# Side-chain replacements in a minibinder against an inhibitor I9 domain-containing protein

A tyrosine on one of the target's strands lay at the edge of the binding site, beside an arginine-rich helix. The target was an inhibitor I9 domain-containing protein from Burkholderiales, possibly a single domain of it, and the binder was a 94-residue minibinder. All structures and binding outcomes described here came from computation, and none was measured.

Target sequence: MTTLTLTFNGLPGEARRALGGLLRRYRSAYFVERSSNEFAVTADEATAAELARQPHWSTRPAPAPAR

Starting binder: GILIEEREVIELEDGATIEVSYYFRFPPPEGLPPQLTVFFQYEDIDVYLILNPDGSVSIYPSKDELPFSVRDLRRIIRHAEEFLEEVEEELEEQ

The two are predicted to dock like this:
């Protein structure tokens, strides 16, 4: 399992609508909302690779634990 | 892990019916709580709800407006909570 941070590149008010497409496509992925346009996603490596290629989302590794 | 998928038909306050789809991932990823994803379509709007064990609900509609009344939303959420309780009890018995 891999965790990524997804940030929507468009208007923040559109991020939730855009997330619906990801939820439909990646039903086994675990999404956690961090802000209006930022989500943490935990998924298997194949799904994470596909998420990293989404055209309207920027991805980065999940933040390291405190300390 | 497994993805449990089920469907339910719910009658709204005005007598209309909708079909709700439930997606539940078990076990949840390490260190994360169990989470239920709920999908339904209403008046040409797709709606995803995410229910967390802490009682929080996130709503992801395909349009900026929510297409349903608070009473209907409350009914949908109540059905989803009952489903979550039932599936968790069944998994504990296994």
């Amino acid at each position: 399992m891999t965790t990524l941070t997804l940030t929507f590149n468009g208007l923040p008010g559109e991020a939730r609508r855009a997330l619906g497409g990801l939820l439909r496509r990646y039903r086994s992925a675990y999404f956690v909302e961090r802000s209006s346009n930022e989500f943490a996603v935990t998924a298997d490596e194949a799904t994470a690779a596909e998420l990293a290629r989404q055209p309207h989302w920027s991805t980065r590794p999940a933040p390291a634990p405190a300390r | 892990g497994i993805l449990i998928e089920e469907r339910e038909v719910i009658e709204l306050e005005d007598g209309a019916t909708i079909e709700v789809s439930y997606y539940f991932r078990f076990p949840p990823p390490e260190g994360l709580p169990p989470q239920l994803t709920v999908f339904f379509q209403y008046e040409d709007i797709d709606v995803y709800l995410i229910l967390n064990p802490d009682g929080s609900v996130s709503i992801y509609p395909s349009k900026d407006e929510l297409p349903f009344s608070v009473r209907d939303l409350r009914r949908i959420i109540r059905h989803a909570e009952e489903f979550l309780e039932e599936v968790e009890e069944e998994l504990e018995e296994q």

In the starting model, a binder loop running from Pro29 to Gln35 gathered around that tyrosine, the target's Tyr30. The binder's strands faced the target's helix and the following loop, which held Arg27. Each candidate carried one replacement and was compared with the reference, meaning the best design up to that point.

## Phenylalanine in place of Tyr23

Predicted affinity was essentially unchanged with phenylalanine in place of the binder's Tyr23. Either ring rested against the target's Arg27, so the hydroxyl appeared to add little. The starting design remained the reference.

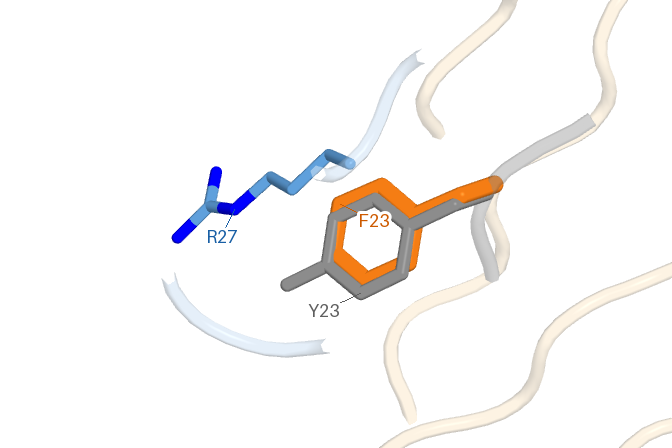
Phenylalanine in place of Tyr23 near Arg27, with the old side chain gray, the new one orange and target residues blue. In every panel, a dashed line is a polar contact in that particular model; only those that persist from model to model count as bonds in the text.

## Phenylalanine in place of Tyr48

Phenylalanine in place of the binder's Tyr48 came out behind in the prediction. The tyrosine had lain against Gly20, Leu23 and Arg24 of the target's helix, and the candidate could not be placed reliably. The hydroxyl may have mattered, although no hydrogen bond to the target accounted for this.

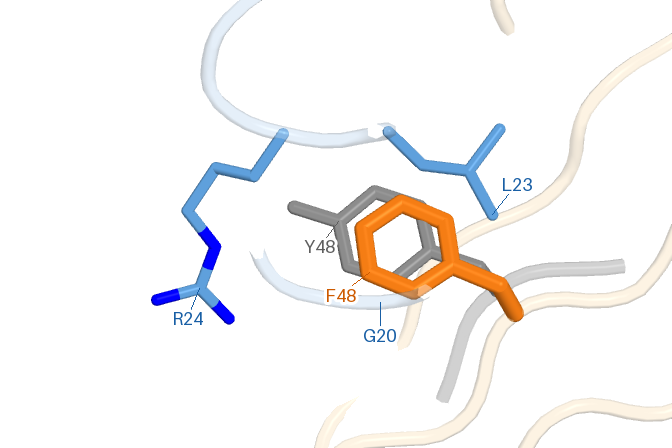
Phenylalanine in place of Tyr48, with the target's Gly20, Leu23 and Arg24.

## Tyrosine in place of Leu32

With tyrosine in place of the binder's Leu32, predicted affinity decreased. Leucine had nestled against the target's Tyr30, while the candidate's binding arrangement was uncertain. A larger, more rigid side chain may have fitted that space poorly.

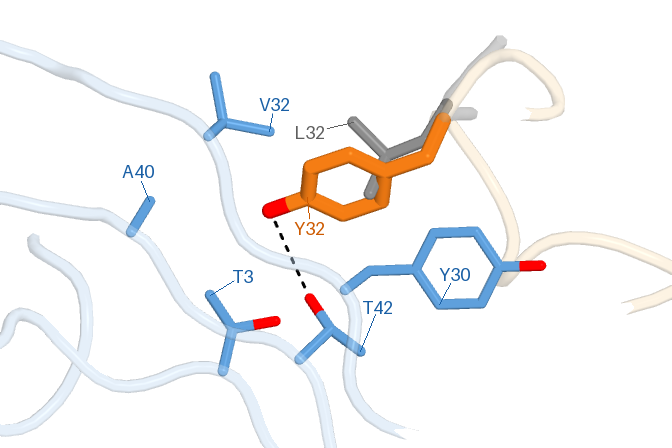
Tyrosine in place of Leu32, among target residues including Tyr30, Val32 and Thr42.

## Glutamate in place of Arg25

Glutamate in place of the binder's Arg25 greatly underperformed in silico. Arginine had hydrogen-bonded to the backbone of the target's Arg27 and touched Ser28; no dependable pose emerged without it. Glutamate is shorter and cannot donate a hydrogen bond to a backbone carbonyl, which plausibly outweighed any attraction to this positively charged site.

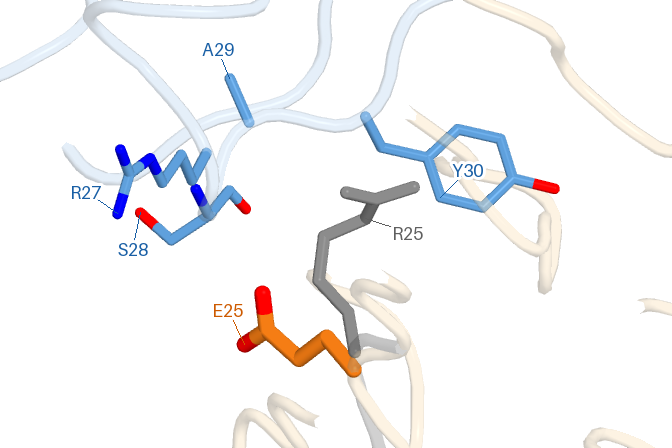
Glutamate in place of Arg25, overlaid on the earlier design's pose, with target residues Arg27 to Tyr30.

## Arginine in place of Tyr23

Predicted affinity increased with arginine in place of the binder's Tyr23, and this candidate became the reference. Where the ring had only leaned on the target's Arg27, arginine hydrogen-bonded to its backbone, apparently gaining enough to offset the like charge nearby. The binder's Leu32 and Pro33 also reached the target's Val32, and its Arg25 met Tyr30, while some contacts of binder Leu3, Tyr48 and Tyr60 lapsed.

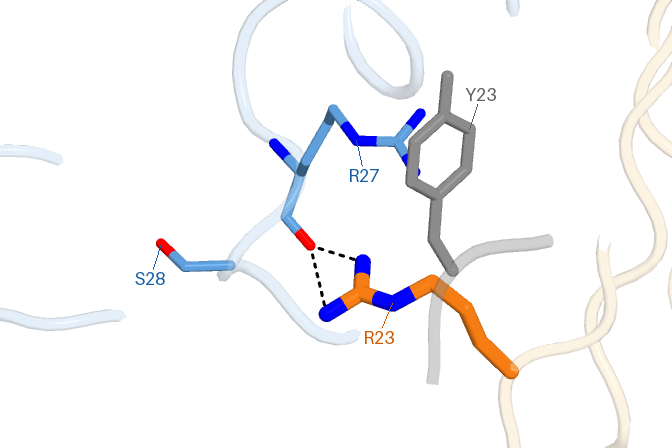
Arginine in place of Tyr23, with the target's Arg27 and Ser28.

## Methionine in place of Pro33

Methionine in place of the binder's Pro33 lowered predicted affinity. The backbone hydrogen bond to the target's Tyr30 survived, but positions 32 and 33 both lost touch with the target's Val32, and binder Gln35 lost its backbone bond to Tyr30. Proline's ring may have held the loop in a suitable shape.

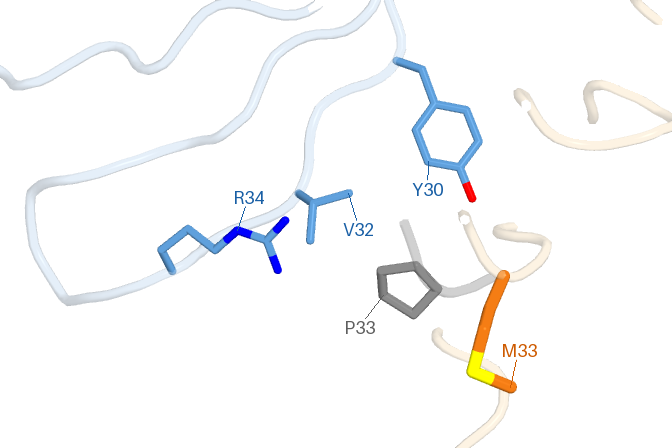
Methionine in place of Pro33, with the target's Tyr30, Val32 and Arg34.

## Glutamate in place of Ile45

The candidate with glutamate in place of the binder's Ile45 came out far behind in the prediction. Isoleucine had made no consistent contact with the target, and the candidate had no trustworthy pose, so contacts offered no explanation. Putting a charge at a hydrophobic strand position may have disturbed the binder's own fold.

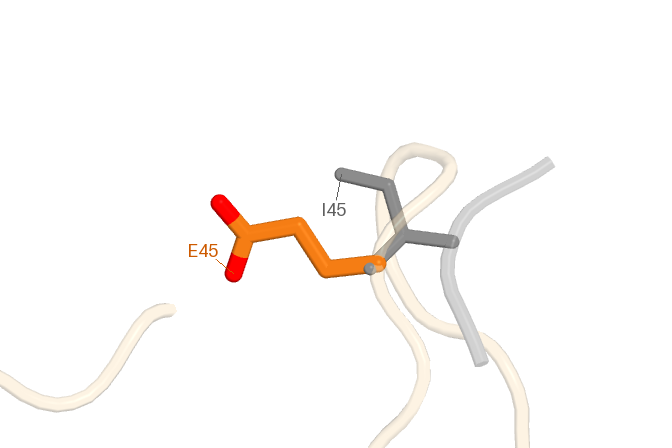
Glutamate in place of Ile45, with no target residue near enough to show.

## Leucine in place of Thr37

Leucine in place of the binder's Thr37 outperformed the reference in silico and was carried forward alongside Arg23. Threonine had not steadily reached the target, whereas leucine just grazed the target's Leu23. Binder Arg25 also gained a hydrogen bond to the backbone of target Ser28. A nonpolar group probably suited the neighboring leucine, though so light a contact hardly explained the whole gain.

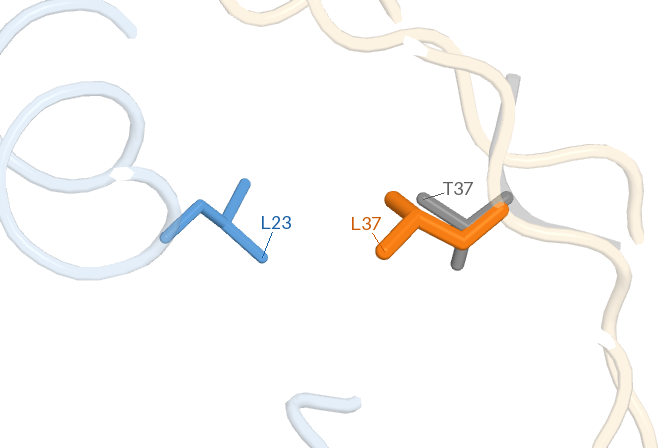
Leucine in place of Thr37, with the target's Leu23.

## Glutamate in place of Asp64

Glutamate in place of the binder's Asp64 finished about level in the prediction and was not kept. It still touched the target's Arg17, but lost aspartate's salt bridge to it and approached the like-charged target Glu14. Those changes apparently cost little at this loop position.

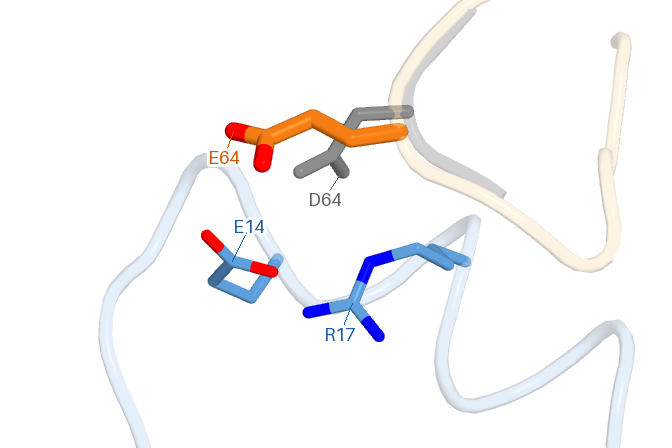
Glutamate in place of Asp64, with the target's Glu14 and Arg17.

## Tyrosine in place of Arg23

Predicted affinity was much lower with tyrosine in place of the binder's Arg23, a return to the original residue. Simple contact with the target's Arg27 replaced the hydrogen bond to its backbone, and the binder's loop lost its contacts with target Val32. This supported the inference that arginine helped seat the loop, now also with Leu37 present.

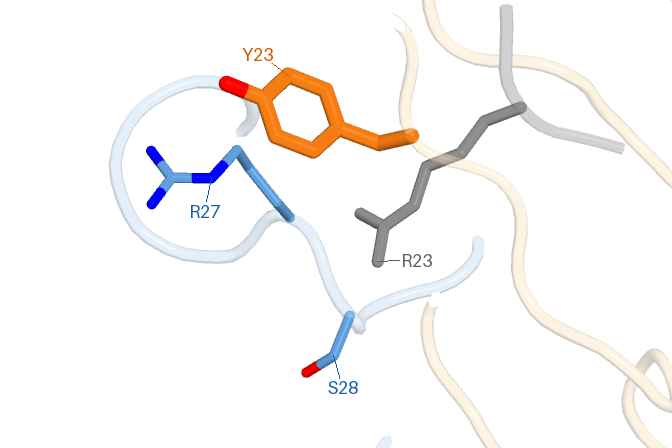
Tyrosine in place of Arg23, with the target's Arg27 and Ser28.

## Tryptophan in place of Tyr60

Tryptophan in place of the binder's Tyr60 caused a large decrease in predicted affinity. Tyrosine had sat against the target's Arg16, Leu19 and Leu23 while hydrogen-bonding to Glu33. The candidate's position on the target was unresolved, but the broader ring probably could not reproduce that combination of fit and bonding.

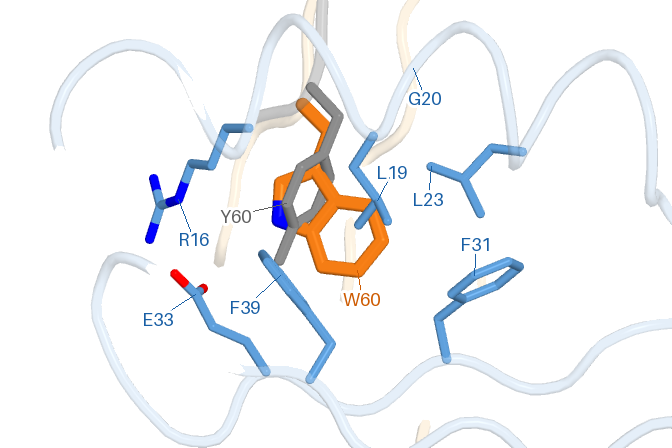
Tryptophan in place of Tyr60, among target residues including Arg16, Leu19, Leu23 and Glu33.

## Tryptophan in place of Asp46

With tryptophan in place of the binder's Asp46, the candidate came out ahead in the prediction and became the reference, retaining Arg23 and Leu37. Aspartate had formed a salt bridge with the target's Arg24. Tryptophan instead spread across Gly20, Gly21 and Arg24, and the binder's Phe39 joined it against that arginine. Glycines leave a flat patch on a helix, and covering it with a broad ring was probably worth more than the exposed charge pair.

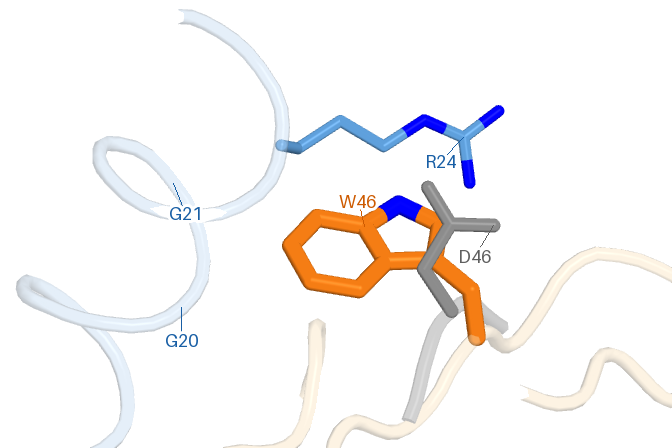
Tryptophan in place of Asp46, with the target's Gly20, Gly21 and Arg24.

## Glutamate in place of Leu3

Glutamate in place of the binder's Leu3 made no appreciable difference to predicted affinity, and the reference stood. Leucine's early contact with the target's Arg27 had disappeared when binder Arg23 was introduced, and glutamate formed no lasting contact either.

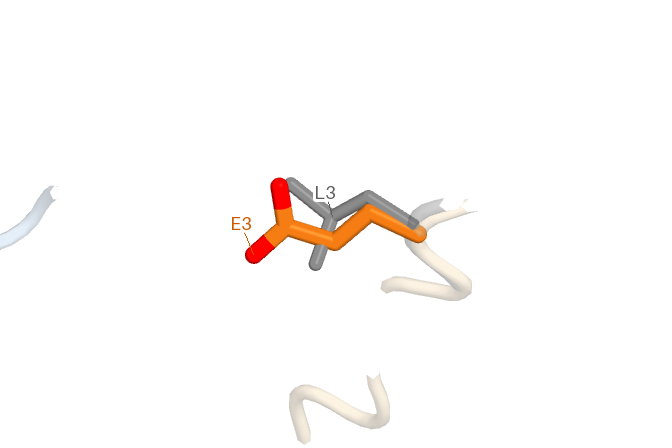
Glutamate in place of Leu3, with no target residue within drawing range.

## Leucine in place of Pro33

Leucine in place of the binder's Pro33 underperformed by a wide margin in silico. Like methionine, it kept the backbone hydrogen bond to the target's Tyr30 but lost contact with Val32. Binder Phe39 also parted from target Arg24. Both results suggested that proline's shape mattered more than hydrophobic bulk.

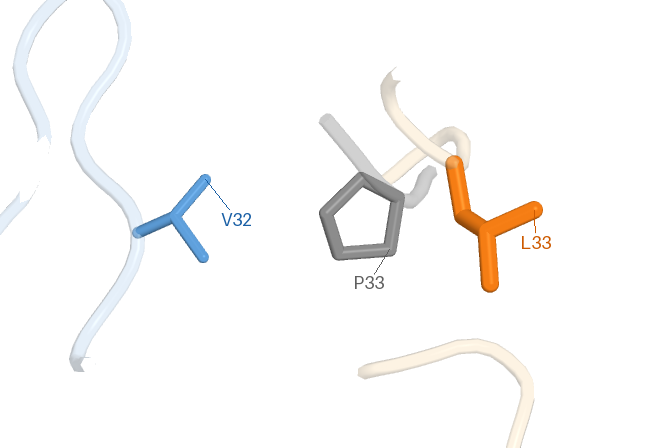
Leucine in place of Pro33, with the target's Val32.

## Lysine in place of Arg75

Predicted affinity held steady with lysine in place of the binder's Arg75, so the reference was retained. The replacement preserved the charge at a helix position where neither residue consistently met the target.

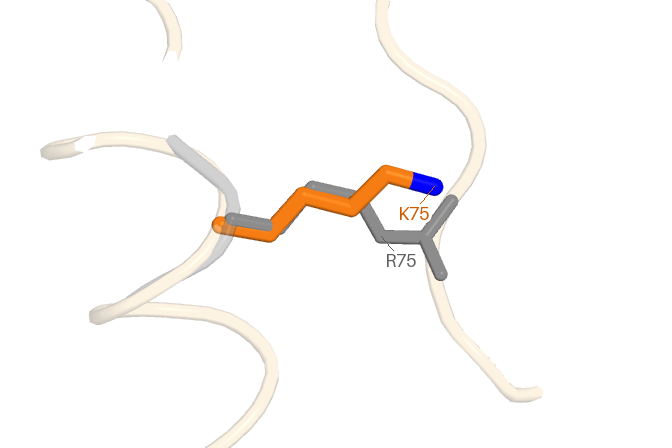
Lysine in place of Arg75, with no target residue close enough to appear.

## Valine in place of Leu32

Valine in place of the binder's Leu32 sharply decreased predicted affinity. It still touched the target's Tyr30 but met Thr42 instead of Val32, and the binder's Pro33 and Gln35 lost their backbone hydrogen bonds to Tyr30. Since the larger tyrosine had also fallen behind, leucine's particular size and shape seemed to keep the loop aligned.

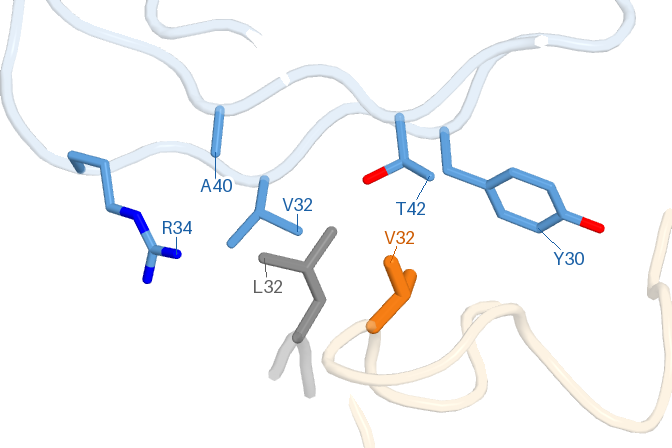
Valine in place of Leu32, among target residues including Tyr30, Val32 and Thr42.

## Valine in place of Pro29

Predicted affinity was far lower with valine in place of the binder's Pro29. Proline had fitted against the target's Tyr30 and Thr42, whereas valine only brushed Thr42. The loop's contacts with target Val32 vanished, as did binder Arg23's hydrogen bond. New polar contacts from binder Glu5 and Arg25 evidently did not compensate for what looked like a displaced loop.

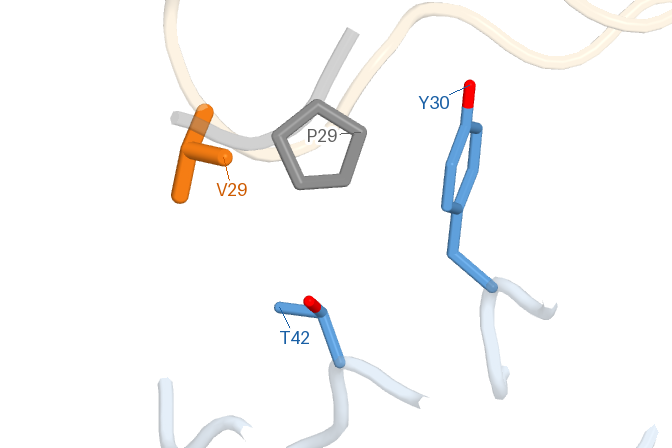
Valine in place of Pro29, with the target's Tyr30 and Thr42.

## Leucine in place of Tyr60

Leucine in place of the binder's Tyr60 finished far behind in the prediction. It stayed against the target's Arg16 and Leu19 and added Gly20, but lost Leu23 and the hydrogen bond to Glu33, which passed to the binder's Ser58. Together with the tryptophan result, this suggested that the site suited tyrosine's ring size and terminal hydroxyl.

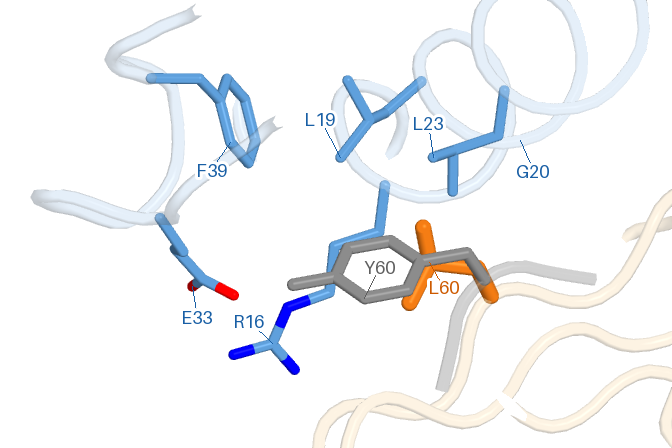
Leucine in place of Tyr60, among target residues including Arg16, Leu19, Leu23 and Glu33.

## Asparagine in place of Tyr48

The candidate with asparagine in place of the binder's Tyr48 underperformed in silico. The shorter side chain still reached the target's Leu23 but not Arg24, and binder Phe39 lost Arg24 too. As phenylalanine had also lowered predicted affinity, neither a ring alone nor a small polar group appeared to substitute for tyrosine.

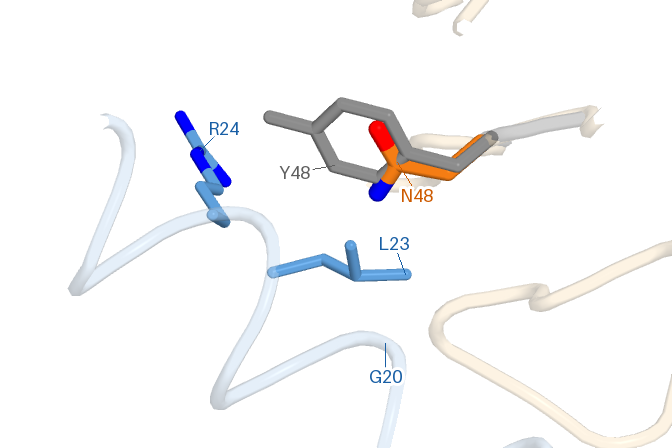
Asparagine in place of Tyr48, with the target's Gly20, Leu23 and Arg24.

## The resulting design

The best design overall carried arginine in place of Tyr23, leucine in place of Thr37 and tryptophan in place of Asp46. Its predicted affinity was much higher than that of the starting binder, and its interface was modelled with confidence.

Final binder: GILIEEREVIELEDGATIEVSYRFRFPPPEGLPPQLLVFFQYEDIWVYLILNPDGSVSIYPSKDELPFSVRDLRRIIRHAEEFLEEVEEELEEQ

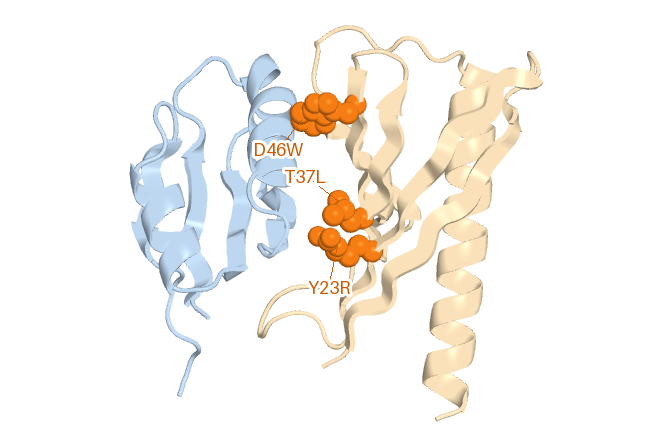
The whole final complex, with the target pale blue, the binder pale orange and side chains that differ from the start as orange spheres.

## What the predictions favored at this site

Along the target's helix, the predictions favored aromatic side chains matched to each spot. Binder Trp46 covered the glycine patch and Arg24, Tyr48 lay against Leu23 and Arg24, and Tyr60 combined contact with the helix and a hydrogen bond to Glu33. Leucine was preferred to threonine at binder position 37, beside the target's Leu23.

Around the target's Tyr30 and Val32, they favored keeping the binder loop's Pro29, Leu32 and Pro33, with Gln35 adding backbone hydrogen bonds. Beside the target's Arg27 and Ser28, they favored arginines at binder positions 23 and 25, both able to bond to the target's backbone despite the positive charge nearby. Binder positions 3, 64 and 75 tolerated the replacements tried.

The changes to avoid, by these predictions, were replacing the two prolines, resizing Leu32, exchanging Tyr48 or Tyr60, returning position 23 to tyrosine, and putting glutamate at binder position 25 or 45. Although the site was rich in arginine, no added acid raised predicted affinity; the models favored close shape matching and hydrogen bonds to the target's backbone.